How can a binder grip a surface that is both oily and acidic? This site, on a Bacteroidota protein of the polyketide cyclase/dehydrase and lipid transport family, sets isoleucines beside glutamates along a strand bordered by loops and a helix. The binder is a nanobody. All structures and binding effects here are computed predictions, not experimental findings.

Target, possibly one domain of the protein: MAKPLEIVSKITKNNCMDSQLYAFVSDFRNFAAMVPEEHRDKAQFSEHSVTIQVMQSIQVSLQIIEEEPYKLIKLGSEQSKEFCIWIQLKQVAPYDTRIRITLHAEIPMMAKMFAKGKLQTFVDGFADALAQIPVYAFQGNNLN

Starting nanobody: EVQLVESGGGLVQAGGSLRLSCVASGITVGSAFMAWYRQPPGNERDWVATIWDDKEHYADSVKGRFTVSRDNAKNTLYLQMNSLEPEDTATYYCWDKRNAIWGQGTLVTVSS

Co-folded model of the target and the binder:
Amino acid sequence: MAKPLEIVSKITKNNCMDSQLYAFVSDFRNFAAMVPEEHRDKAQFSEHSVTIQVMQSIQVSLQIIEEEPYKLIKLGSEQSKEFCIWIQLKQVAPYDTRIRITLHAEIPMMAKMFAKGKLQTFVDGFADALAQIPVYAFQGNNLN
Amino acid sequence: EVQLVESGGGLVQAGGSLRLSCVASGITVGSAFMAWYRQPPGNERDWVATIWDDKEHYADSVKGRFTVSRDNAKNTLYLQMNSLEPEDTATYYCWDKRNAIWGQGTLVTVSS
């Protein structure tokens, strides 16, 4: 059995507090506006879950399975461990929160070779998107 | 005011069982995203289990031995812990995501 494919994003930065970024990313409905228009019909979001059309006949459904407040949100499939995604946040100073995305895919070797580059682009793009969330997008989050 | 109060901890021998309770006020347990965590002595707090919308997820270290559940009439979240091991020794906390509120914790000690 081949080892799971592991893809780790570059580290990016948002000039916010970890509590602000965590509140944003822990409600997946906030991601709907971040999906490029040409891809919006390929992803559906709920408060704690997402369904993504990866290929014409392949759909991945993930849900939040674990959280460490302000530090970590882990997504996974309830039925299998085919895909797991970690959104890791680390505040290193006031208004300086670092971001890293890790993805594990337990998929057949042929699919792994096909998907690796696309998955790397995805996790790096995800990390970039989180880094680019503007301050006004954090207003209205309920972190009381 | 939202409050969570854990109870049911204690001393138990390895292989034994305990059921922890988390009584909530100020929220409706049946519709909440809630979780159990534990903090072993001298260590960081670790995730144990999550329950939301009747979906349950478990840390690998407890899967098959622990069961999270709730009783909506009593507004209470439960953690049934079976086949306890010394490594399960910790203070156990319940957590309500929406309000970011923790309980005070209940200590579980598992002896050899």

Numbering is sequential along each chain, not by an antibody scheme.

## Round 1: position 33

What does tyrosine in place of Phe33 do in the binder's CDR1?

Result: It is predicted to diminish binding. Phenylalanine packs against the target's His48 and Ile64, while the variant has no reliable pose. The added hydroxyl may be hard to accommodate there.

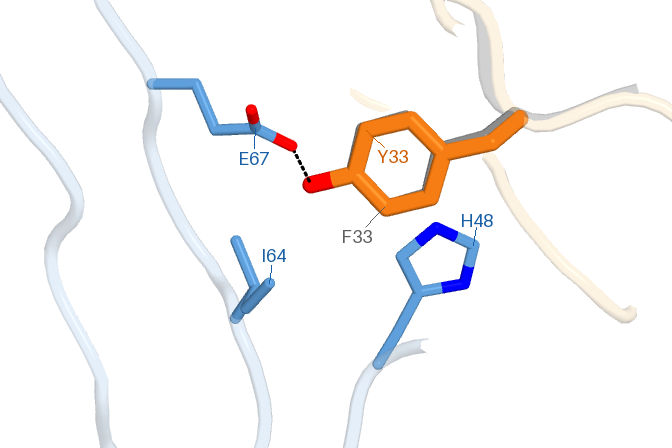
Tyrosine in place of Phe33 near His48, Ile64 and Glu67, with the old side chain gray, the new one orange and target residues blue. These views use one predicted model apiece and draw its polar contacts as dashes; some don't hold up in repeat predictions, and the text doesn't count them.

## Round 2: position 50

How does glutamine in place of Thr50, in CDR2, fare?

Result: The change is predicted to be very damaging. Threonine hydrogen-bonds to the backbone of target Ile65. Glutamine, which leaves the pose uncertain, may be too long to repeat that bond.

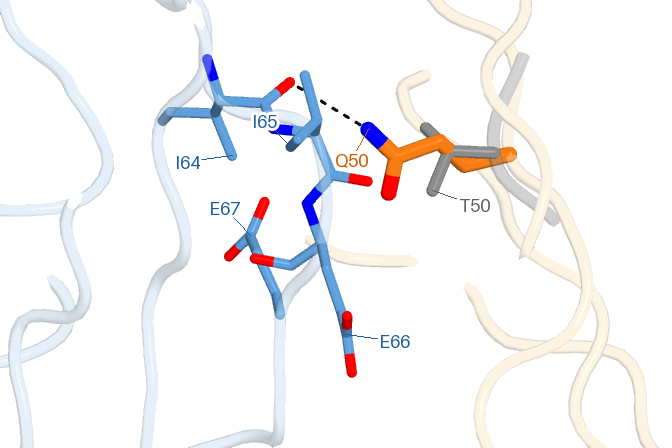
Glutamine in place of Thr50, beside Ile64 through Glu67.

## Round 3: position 55

What about histidine in place of Lys55, also in CDR2?

Result: This is predicted to boost binding, and the variant becomes the current lead. Lysine only grazes the target's Gln63 and Glu78. Histidine's compact polar ring packs against Gln63 and hydrogen-bonds to it, and binder Trp52 gains contact with Gln63 too.

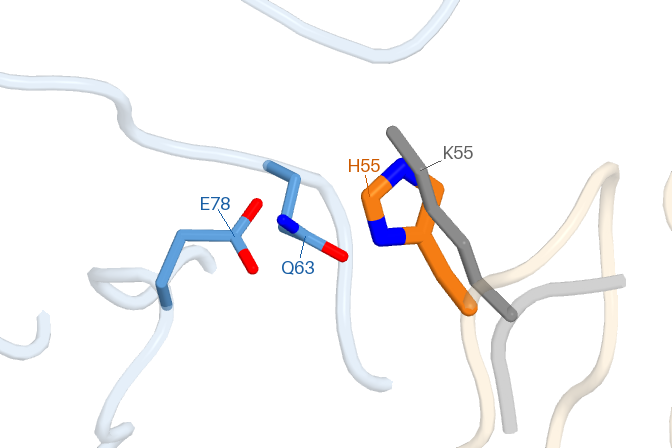
Histidine in place of Lys55, near Gln63 and Glu78.

## Round 4: position 98

What follows from threonine in place of Arg98, in CDR3?

Result: The complex is predicted to be greatly destabilized. Arginine forms a salt bridge with target Glu47, which short, neutral threonine cannot supply. No dependable pose emerges.

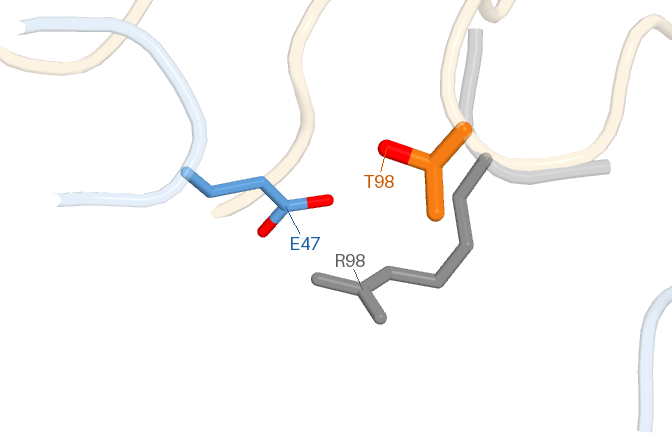
Threonine in place of Arg98, overlaid on the earlier pose near Glu47.

## Round 5: position 57

How does CDR2 respond to tyrosine in place of His57?

Result: Binding is predicted to diminish sharply. Histidine hydrogen-bonds to target Gln63 and packs against it and Ile65. The variant cannot be placed with confidence, so its contacts offer no explanation.

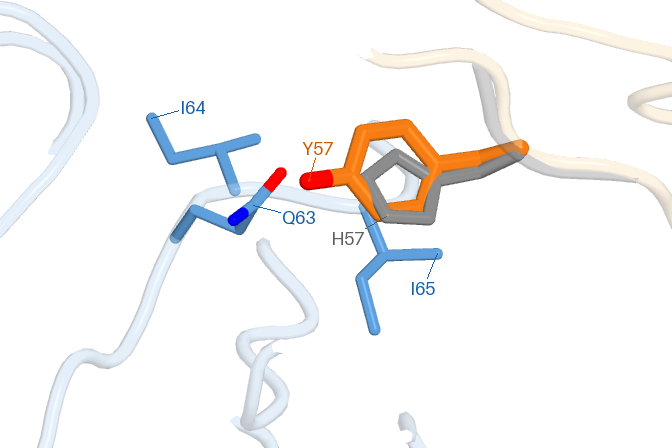
Tyrosine in place of His57, overlaid on the earlier pose near Gln63, Ile64 and Ile65.

## Round 6: position 97

What happens with asparagine in place of Lys97, in CDR3?

Result: It is predicted to be highly damaging. Lysine forms a salt bridge with target Glu67, hydrogen-bonds to His48 and the Ser26 backbone, and packs against all three. Asparagine yields no trustworthy pose, probably lacking the reach and charge for this network.

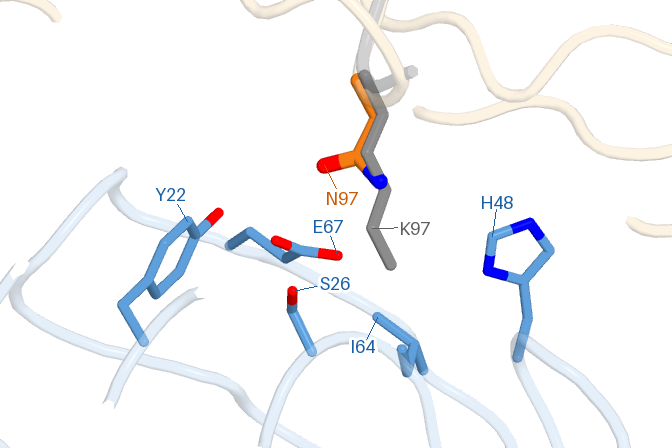
Asparagine in place of Lys97, overlaid on the earlier pose near Ser26, His48 and Glu67.

## Round 7: position 57

How does glutamine in place of His57 compare?

Result: This is predicted to destabilize the complex severely, and the pose is unresolved. Glutamine could in principle hydrogen-bond to target Gln63, but it has no ring to lay against Ile65, which may matter.

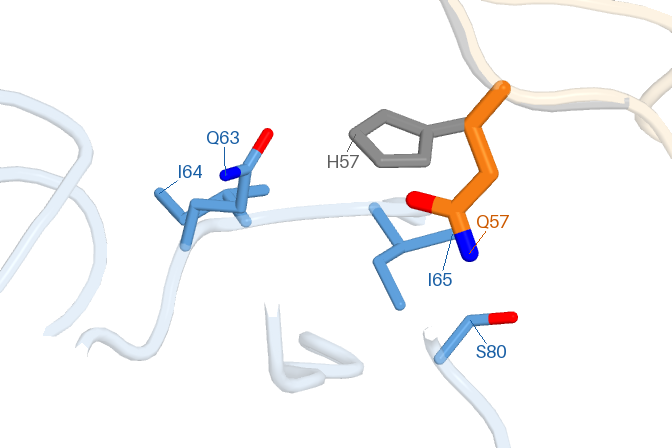
Glutamine in place of His57, overlaid on the earlier pose near Gln63 and Ile65.

## Round 8: position 97

And histidine in place of Lys97?

Result: Binding is predicted to diminish greatly, with no settled pose. Shorter and mostly neutral, histidine seems unable to link the target's Ser26, His48 and Glu67 as lysine does.

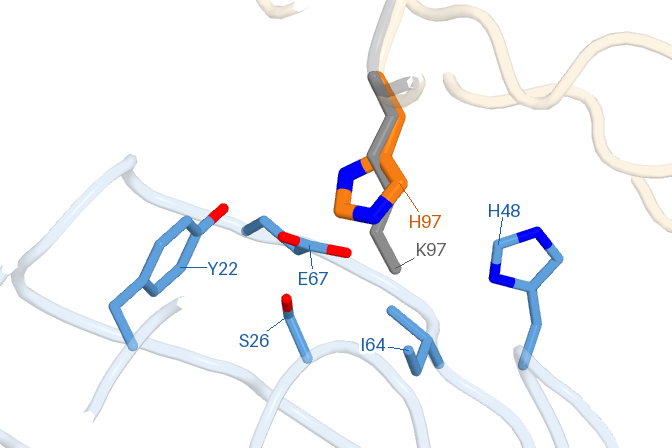
Histidine in place of Lys97, overlaid on the earlier pose near Ser26, His48 and Glu67.

## Round 9: position 50

What does valine in place of Thr50 bring?

Result: The change is predicted to be very damaging, leaving the pose in doubt. Valine keeps threonine's shape but lacks its hydroxyl, which suggests that the hydrogen bond to the target's Ile65 backbone is important.

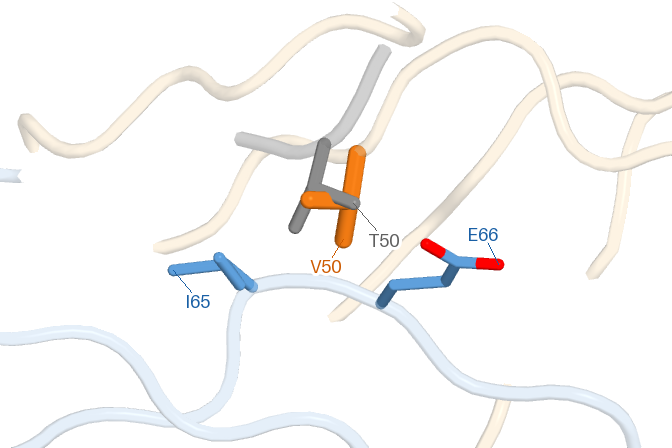
Valine in place of Thr50, beside Ile65 and Glu66.

## Round 10: position 55

How does aspartate in place of His55 fare?

Result: It is predicted to destabilize the complex strongly. No credible pose replaces histidine's packing and hydrogen bond with target Gln63, and nearby Glu78 may repel the new negative charge.

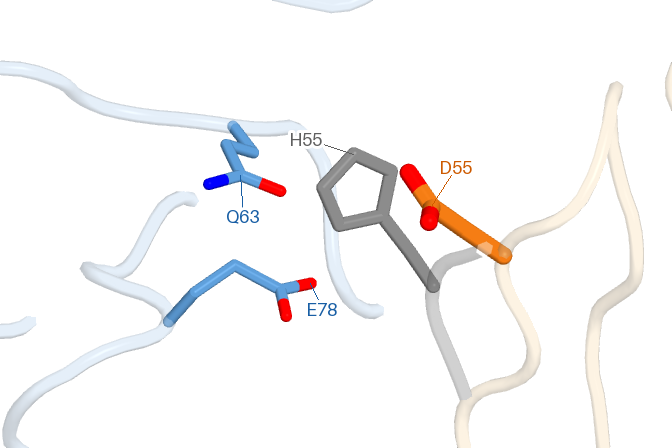
Aspartate in place of His55, near Gln63 and Glu78.

## Round 11: position 55

What about tyrosine in place of His55?

Result: This too is predicted to be highly damaging, with an uncertain pose. A ring alone seems insufficient, and histidine's smaller size may suit the space beside target Gln63.

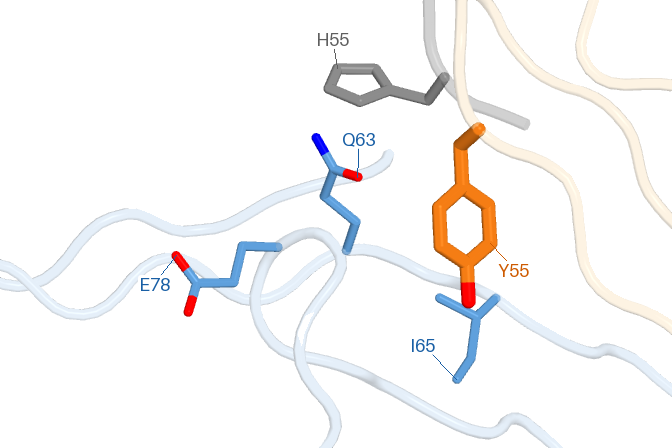
Tyrosine in place of His55, near Gln63, Ile65 and Glu78.

## Round 12: position 52

What comes of tyrosine in place of Trp52, in CDR2?

Result: The change is predicted to be advantageous and joins His55 in the current lead. Tryptophan packs against the target's His48 and Gln63. Tyrosine keeps His48, trades Gln63 for Ile64 and hydrogen-bonds to the Ile64 backbone. That new bond to the strand may outweigh the accompanying loss of binder Arg98's salt bridge with Glu47.

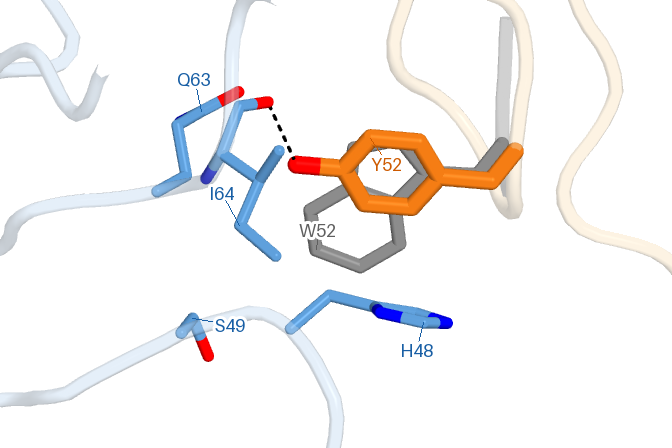
Tyrosine in place of Trp52, near His48, Gln63 and Ile64.

## Round 13: position 95

How does CDR3 respond to methionine in place of Trp95?

Result: Binding is predicted to diminish steeply, and no reliable pose is found. Tryptophan rests against target Pro69, and flexible methionine probably cannot match that broad, flat surface.

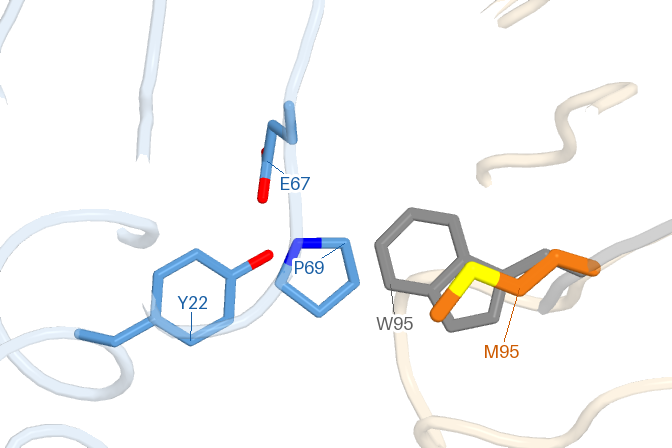
Methionine in place of Trp95, overlaid on the earlier pose near Tyr22, Glu67 and Pro69.

## Round 14: position 57

What does asparagine in place of His57 do?

Result: It is predicted to be very damaging. Asparagine still packs against target Ile65, but loses both the hydrogen bond and the packing with Gln63 and gains nothing in return.

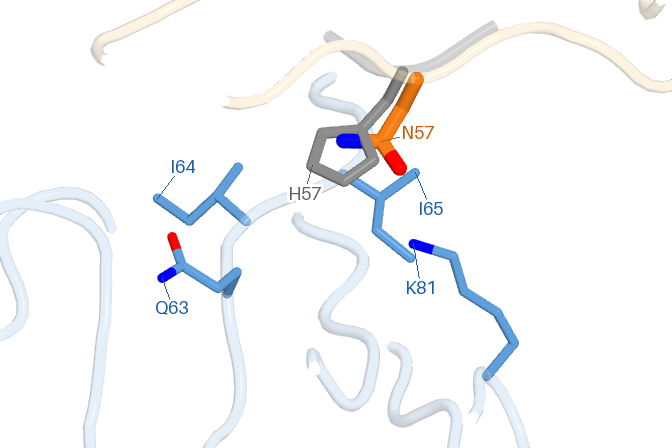
Asparagine in place of His57, near Gln63 and Ile65.

## Round 15: position 57

How does tyrosine in place of His57 fare in the current lead?

Result: This time it is predicted to stabilize the complex, and it is carried forward. Tyrosine keeps the packing on target Ile65 and exchanges the Gln63 contacts for a hydrogen bond to Glu78. Binder His55 also loses its hydrogen bond to Gln63.

Only Tyr52 distinguishes this variant from that of round 5, so the effect at position 57 appears to depend on position 52. Perhaps the smaller ring there lets CDR2 settle differently.

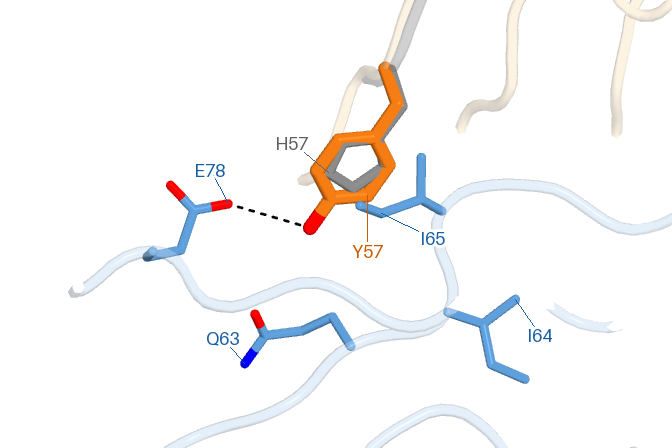
Tyrosine in place of His57, near Gln63, Ile65 and Glu78.

## Round 16: position 57

What follows from isoleucine in place of Tyr57?

Result: The complex is predicted to be strongly destabilized, with no convincing pose. Isoleucine might suit the target's oily Ile65, but it has no ring and cannot hydrogen-bond to Glu78 through its side chain.

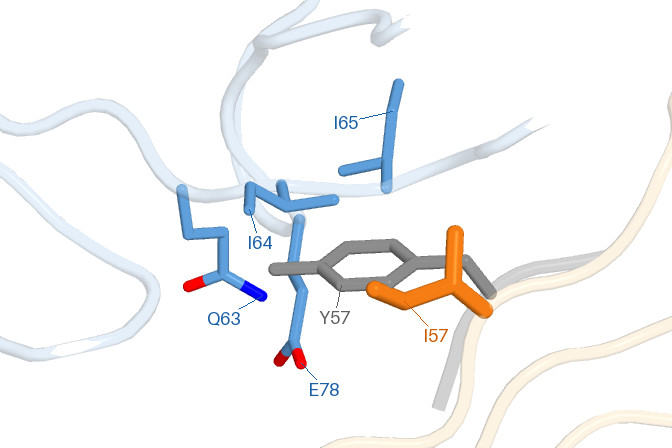
Isoleucine in place of Tyr57, near Ile65 and Glu78.

## Round 17: position 57

And tryptophan in place of Tyr57?

Result: It is predicted to diminish binding, though less than isoleucine. Tryptophan packs against the target's Ile65, Ser77 and Glu78 but loses the hydrogen bond to Glu78. The wider contact apparently does not compensate.

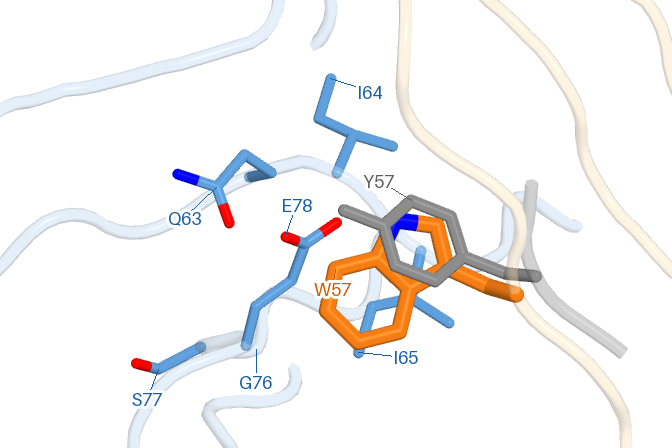
Tryptophan in place of Tyr57, near Ile65, Ser77 and Glu78.

## What this target wants

The best design comes from round 15 and carries Tyr52, His55 and Tyr57. It is predicted to bind far better than the starting nanobody, with a confidently modelled interface that again includes binder Arg98's salt bridge to Glu47.

Final nanobody: EVQLVESGGGLVQAGGSLRLSCVASGITVGSAFMAWYRQPPGNERDWVATIYDDHEYYADSVKGRFTVSRDNAKNTLYLQMNSLEPEDTATYYCWDKRNAIWGQGTLVTVSS

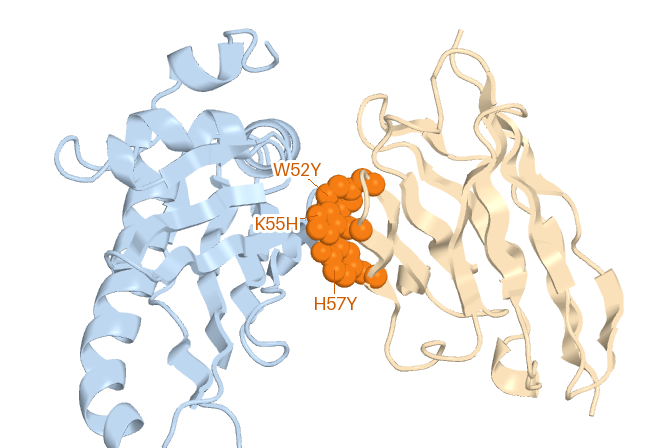
The final complex, with the target pale blue, the binder pale orange and the changed side chains as orange spheres.

The predictions favor hydrogen bonds to the target strand's backbone, from binder Tyr52 to Ile64 and from Thr50 to Ile65. Framework Tyr37, never varied, adds another to Glu67. They also favor long, positive side chains facing the glutamates: Lys97 at Glu67 and Arg98 at Glu47.

Rings supply much of the modelled packing: binder Phe33 against His48 and Ile64, His55 against Gln63, and Trp95 against Glu67 and Pro69. At position 57, tyrosine spans target Ile65 and Glu78, but is favored only alongside Tyr52.

The predictions argue against shortening and neutralizing positions 97 and 98, replacing the small hydroxyl side chain at 50, or giving up the ring at 57 or 95. They also disfavor tyrosine at 33, aspartate or tyrosine at 55, and tryptophan at 57.